# Side-chain edits in a minibinder against an enterococcal GW domain protein

The target was a GW dipeptide domain-containing protein from an unclassified Enterococcus.

Target sequence: MANTRVTVEIQKYKMLHKDQKYSVDTLPWGMSGYVKKANSKDYAGKVIKLTQQAGPYYYSPDLKGWIDYKALDTVEKINQALTIKNGGYQINPLPWYQGVPVLGNTKDNIGKKVTATGKKGGYYYISNLGWIDHRAF

Starting binder sequence: MKKKKKKKLLFFFFGVSDEEFKEFSDKYFTEEFKGSSPPKSKKEIKEYMEEYFFDYDYTEKEKELNENFLFLMFDAYLEIKKQ

All structures and effects on binding described here came from computation, and none was measured.

## Helices 1 and 3 and the loop after helix 2

The first step, Lys6Glu with Tyr58Thr, was predicted to be favorable for binding. Binder Tyr58 had hydrogen-bonded to target Gln53 and Tyr58, whereas the smaller threonine only grazed target Lys12. Binder Glu6 brushed target Val6, and binder Asn66 gained a hydrogen bond to the backbone of target Gly55. Helix 3 may have settled differently, though neither edit could be credited alone. This variant became the running best.

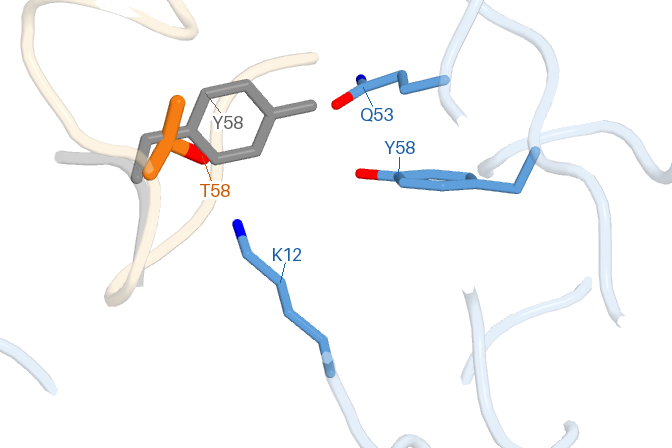
Tyr58Thr, with the old side chain in gray, the new one in orange, and target Lys12, Gln53 and Tyr58 in blue. These views use one predicted model apiece and draw its polar contacts as dashes; the text counts only contacts that most of the models share.

Checked in silico, Lys27Arg with Leu65Ala looked about level with the running best and was not kept. Arginine in helix 1 preserved the contact with target Trp29 and added a hydrogen bond to its backbone. Alanine in helix 3 still met target Val8 but lost Asn3. A gain and a loss may have cancelled.

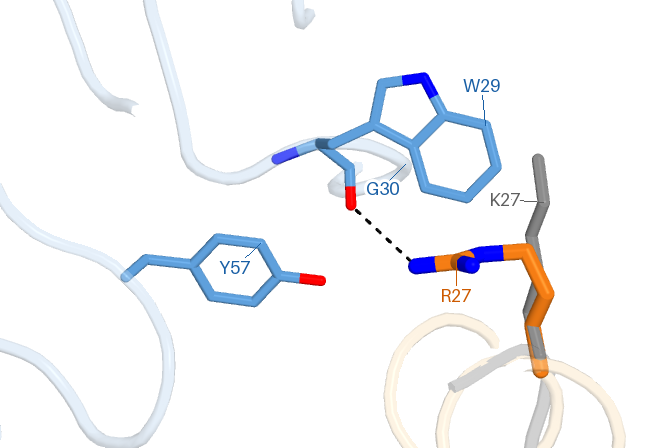
Lys27Arg beside target Trp29, Gly30 and Tyr57.

In the variant with Tyr28Trp and Phe54Trp, predicted recognition of the target was better, and both edits were carried forward. Binder Tyr28 had rested against target Pro56, and the larger indole reached Tyr57 as well. Binder position 54 kept its backbone hydrogen bond to target Lys77. Broader aromatic contact from helix 1 was a plausible cause, but the edits were not separated.

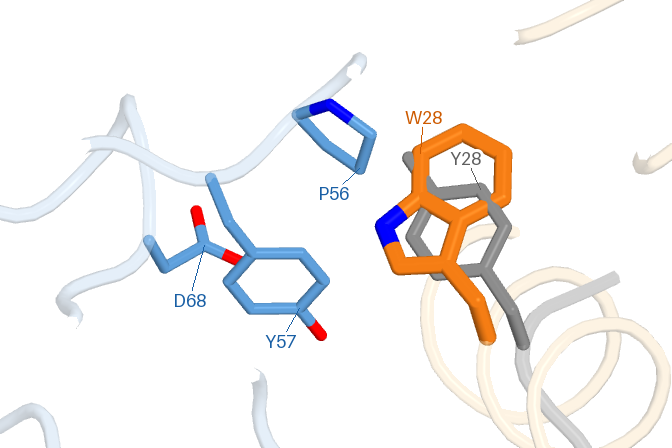
Tyr28Trp beside target Pro56, Tyr57 and Asp68.

## The surface around target Arg5 and Trp29

For Phe12Arg with Phe21Met, the computed effect on binding was unfavorable, and the running best stood. Binder Phe12 had lightly contacted target Asn3, Arg5 and Val6, while binder Phe21 had lain against target Arg5. Neither replacement held a steady contact. Aromatic rings pair well with arginine, so losing the ring at position 21 may have contributed.

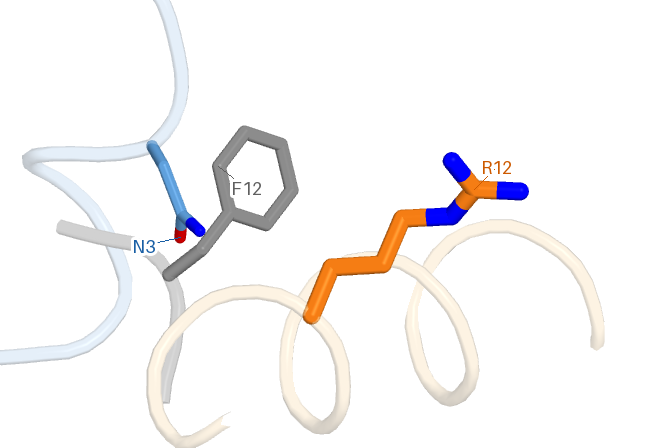
Phe12Arg near target Asn3, with the old binder superimposed on the new pose.

Phe24Ser was predicted to be unfavorable for binding and was dropped. The phenylalanine in helix 1 had spanned target Pro28, Trp29, Gly30, Met31 and Tyr57. Serine kept the Met31 contact and hydrogen-bonded to the Trp29 backbone. That bond apparently could not replace a ring covering this largely nonpolar patch.

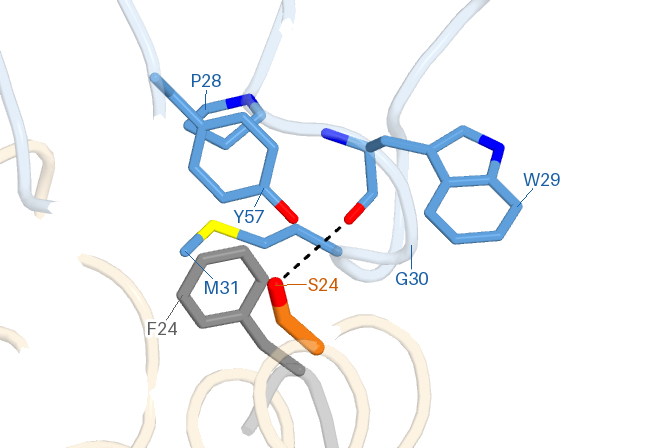
Phe24Ser among target Pro28, Trp29, Gly30, Met31 and Tyr57.

When modelled, Phe21Leu with Glu50Ile looked like a large downgrade from the running best. Leucine lost the contact with target Arg5, while position 50 in helix 2 only skimmed target Lys77 before and after. Binder Leu10 also lost target Val6, and binder Phe14 lost target Pro28 and Trp66. This suggested a wider loosening of the binder's N-terminal loop, which could not be assigned to either edit.

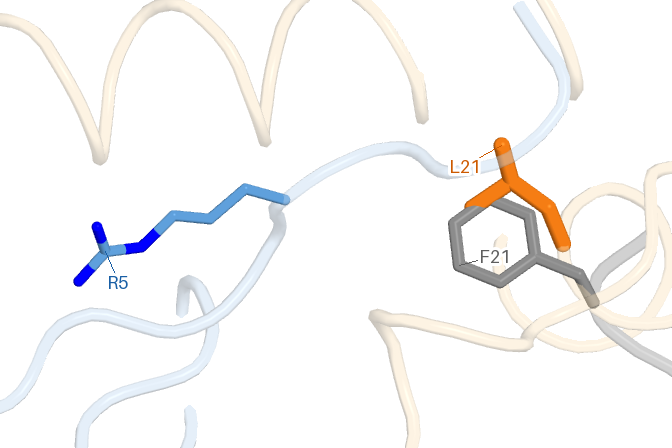
Phe21Leu beside target Arg5.

In the variant with Phe21Tyr and Leu65Pro, predicted recognition was far poorer, and both edits were discarded. The original residues had contacted target Arg5 and Val8, respectively, but the variant could not be placed reliably on the target, leaving its contacts unknown. Proline lacks a backbone amide hydrogen and may have disrupted helix 3, although a cost from tyrosine could not be excluded.

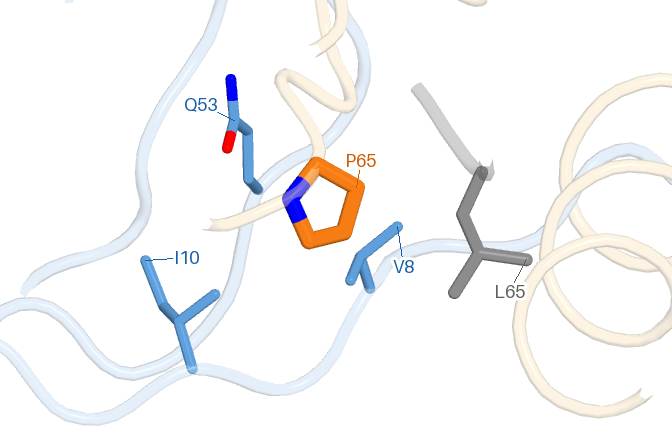
Leu65Pro near target Val8, Ile10 and Gln53, with the variant superimposed on the earlier design's pose.

## The end of helix 2

The computed effect of Asp55Tyr with Asn68Asp was neutral, so the running best was unchanged. Binder Asp55 had formed a salt bridge with target Lys14, and tyrosine instead lay against target Lys14 and Leu72, perhaps an even trade of charge pairing for buried surface. Binder position 68 had no steady target contact in either form.

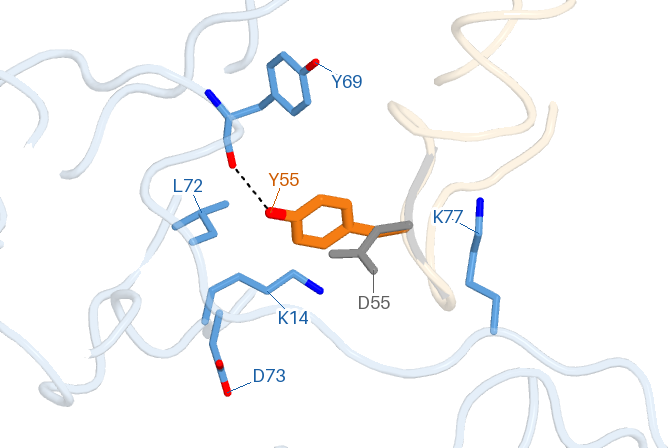
Asp55Tyr with target Lys14, Leu72 and nearby residues.

Phe53Ile was predicted to be favorable for binding and entered the running best. Isoleucine kept the contacts with target Pro56 and Tyr69 but gave up Gly55, which binder Leu70 now reached. Hydrogen bonds appeared between binder Trp28 and target Asp68 and between the binder's Glu50 backbone and target Lys77, while that between binder Tyr48 and target Tyr69 was lost. The smaller hydrophobic side chain may have let its neighbors sit closer to the target.

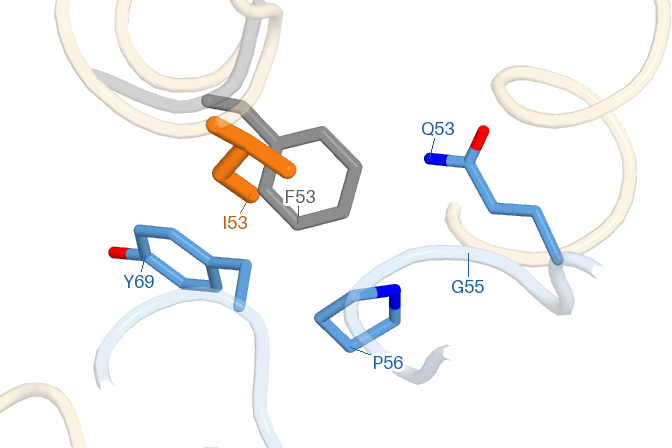
Phe53Ile beside target Gln53, Gly55, Pro56 and Tyr69.

## The binder loops facing target Thr7 and Tyr125

Checked in silico, Phe11Asn appeared to make little difference and was not retained. Binder Phe11 had only grazed target Thr7, whereas Asn11 formed a backbone-to-backbone hydrogen bond with it. Such a bond needs no particular side chain, and it brought no evident advantage here.

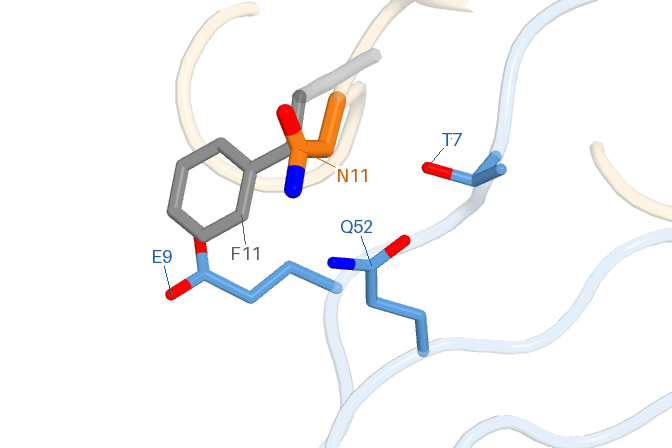
Phe11Asn near target Thr7, Glu9 and Gln52.

In the Leu10Tyr variant, predicted recognition was intact but no better, and leucine stayed. It had rested on target Val6, which tyrosine scarcely reached. This contact from the N-terminal loop therefore seemed to contribute little.

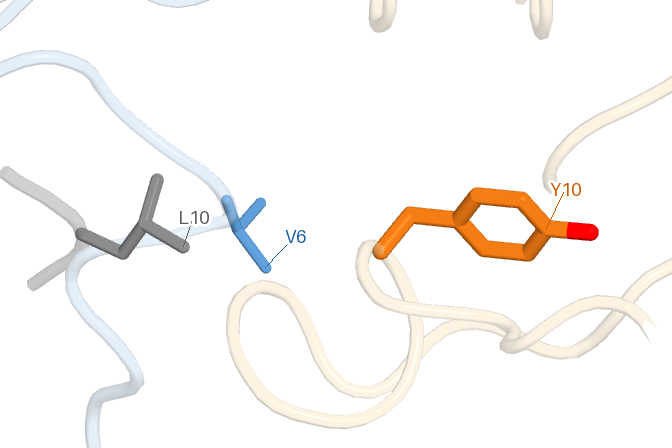
Leu10Tyr near target Val6, with the old binder superimposed on the new pose.

For Tyr56Asn, the predicted effect on binding was unfavorable, and tyrosine was retained. Its ring had fitted among target Lys14, Val75, Gly118, Tyr125 and Trp131. Asparagine preserved the backbone hydrogen bond to target Thr117 and the contacts with Val75 and Gly118, but lost the lysine and both aromatic partners. It was probably too short and polar for this site.

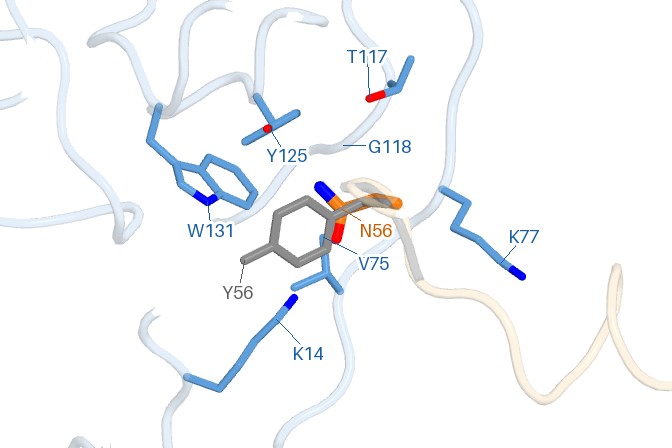
Tyr56Asn among target Lys14, Val75, Thr117, Gly118, Tyr125 and Trp131.

Phe12Trp with Tyr52Gln was predicted to be neutral for binding and was not carried forward. In the running best, binder Phe12 now hydrogen-bonded through its backbone to target Thr7, whereas tryptophan made no lasting contact. Binder position 52 stayed at the fringe of target Tyr69 and Lys77. The contacts did not explain why the lost hydrogen bonding carried no apparent cost.

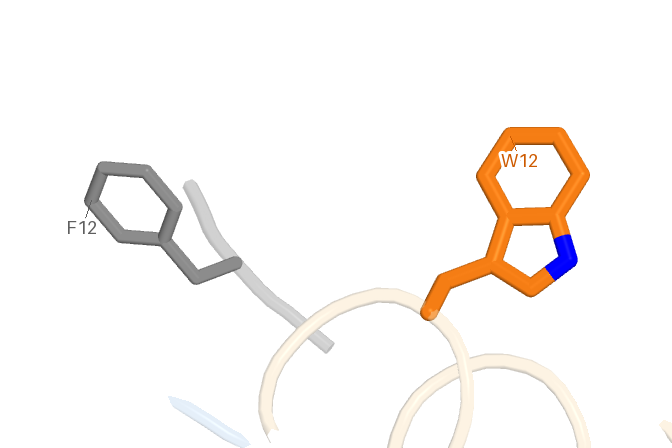
Phe12Trp, with the old binder superimposed on the new pose and no target residue close enough to draw.

## Contacts around target Lys12, Asp68 and Tyr69

When modelled, Glu62Trp looked like a downgrade from the running best. The glutamate in helix 3 had contacted target Ile10 and formed a salt bridge with Lys12, while tryptophan lay against target Val8 instead. Hydrogen bonds from the binder's Asp57 backbone to target Lys12 and from binder Trp28 to target Asp68 also disappeared. Pairing with the lysine appeared to matter more here than nonpolar bulk.

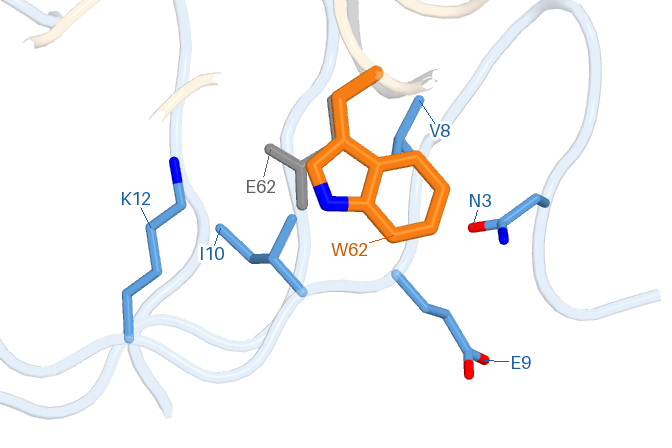
Glu62Trp with target Val8, Ile10, Lys12 and nearby residues.

In the variant with Asp18Leu and Trp28Tyr, predicted recognition was poorer, and neither edit was kept. Leucine removed the salt bridge between binder Asp18 and target Arg5. The restored tyrosine still met target Pro56 and Tyr57 but lacked the hydrogen bond to Asp68, and binder Phe24 lost target Trp29. This agreed with a preference for tryptophan at position 28, although the missing salt bridge could also have explained it.

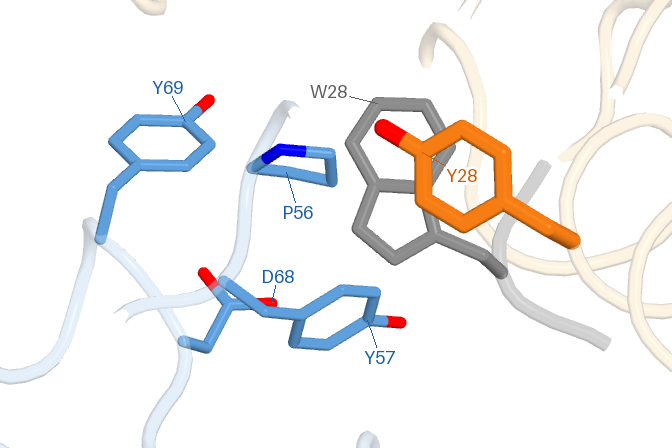
Trp28Tyr beside target Pro56, Tyr57, Asp68 and Tyr69.

The computed effect of Tyr48Trp with Tyr56Leu was strongly unfavorable, and the running best stood. Binder Trp48 made fuller contact with target Tyr69. Binder Leu56 still reached target Val75, Gly118, Tyr125 and Trp131, but lost Lys14 and met Thr117 without the backbone hydrogen bond. Binder Trp28 and Asp57 lost hydrogen bonds too. As in the Tyr56Asn step, the site seemed to prefer tyrosine, but the larger penalty could not be attributed to leucine alone.

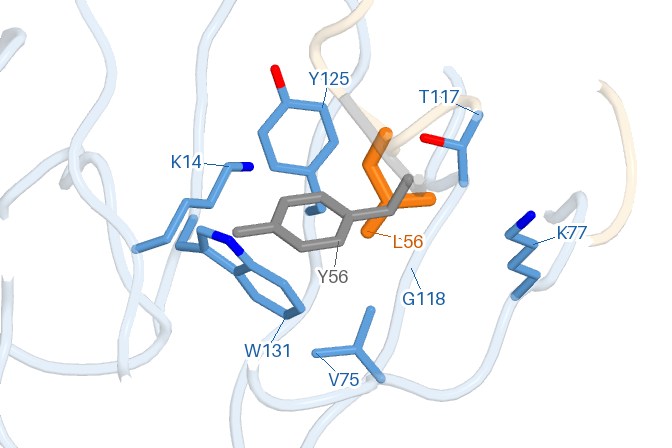
Tyr56Leu among target Lys14, Val75, Thr117, Gly118, Tyr125 and Trp131.

## Helix 1 and the N-terminal loop near target Met31

Phe24Gln with Glu62Asp was predicted to be unfavorable for binding and was set aside. Glutamine kept target Trp29 and Met31 but lost Pro28, Gly30 and Tyr57. Aspartate, equally charged but shorter than glutamate, lost target Ile10 and the Lys12 salt bridge and met Val8 instead. Both losses echoed earlier single edits at these positions, so either could have contributed.

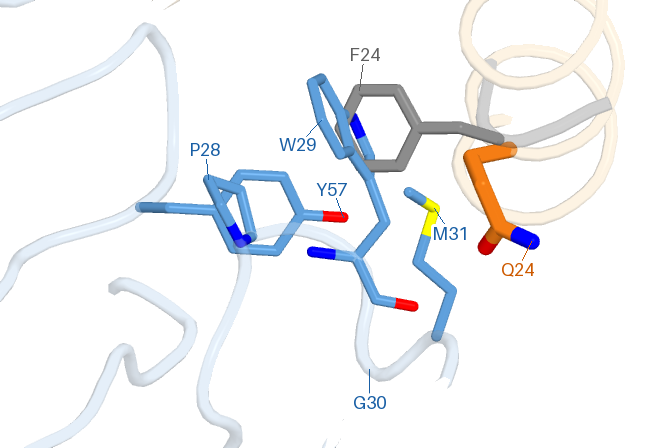
Phe24Gln among target Pro28, Trp29, Gly30, Met31 and Tyr57.

Checked in silico, Phe11Leu looked equivalent to the running best and was not adopted. The faint contact with target Thr7 vanished, binder Phe14 also lost that threonine, and binder Val16 lost target Met31. Together with Phe11Asn, this suggested that the side chain at position 11 mattered little.

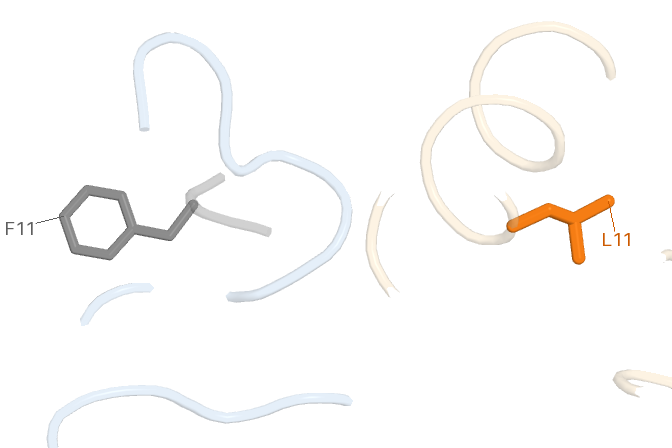
Phe11Leu, with the old binder superimposed on the new pose and no target residue near enough to show.

## The interface as a whole

The best design carried Lys6Glu, Tyr28Trp, Phe53Ile, Phe54Trp and Tyr58Thr. It was predicted to bind far better than the starting design, and its interface was modelled with confidence.

Final binder sequence: MKKKKEKKLLFFFFGVSDEEFKEFSDKWFTEEFKGSSPPKSKKEIKEYMEEYIWDYDTTEKEKELNENFLFLMFDAYLEIKKQ

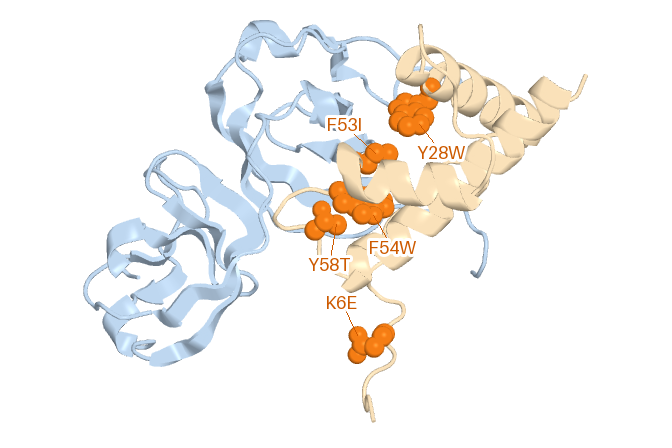
The final complex, with the target in pale blue, the binder in pale orange and the side chains that differ from the start as orange spheres.

The predictions favored aromatic side chains at binder Phe24, across target Pro28 to Met31 and Tyr57, and at binder Tyr56, against target Lys14, Tyr125 and Trp131. Beside target Pro56, they favored a compact hydrophobic isoleucine at binder position 53 and, on evidence from paired edits only, tryptophan at 28. Binder position 62 did best with glutamate, an acid long enough to reach target Lys12. Binder Phe14, Asp57 and Asn66 also made extensive modelled contacts but were never edited.

The predictions argued against smaller polar residues at binder positions 24 and 56 and against giving up the Glu62 salt bridge. Less directly, they disfavored proline in helix 3 and the replacement of binder Asp18 or Phe21 beside target Arg5. Binder positions 10 and 11 tolerated the edits tried, and a new hydrogen bond did not by itself ensure better predicted binding.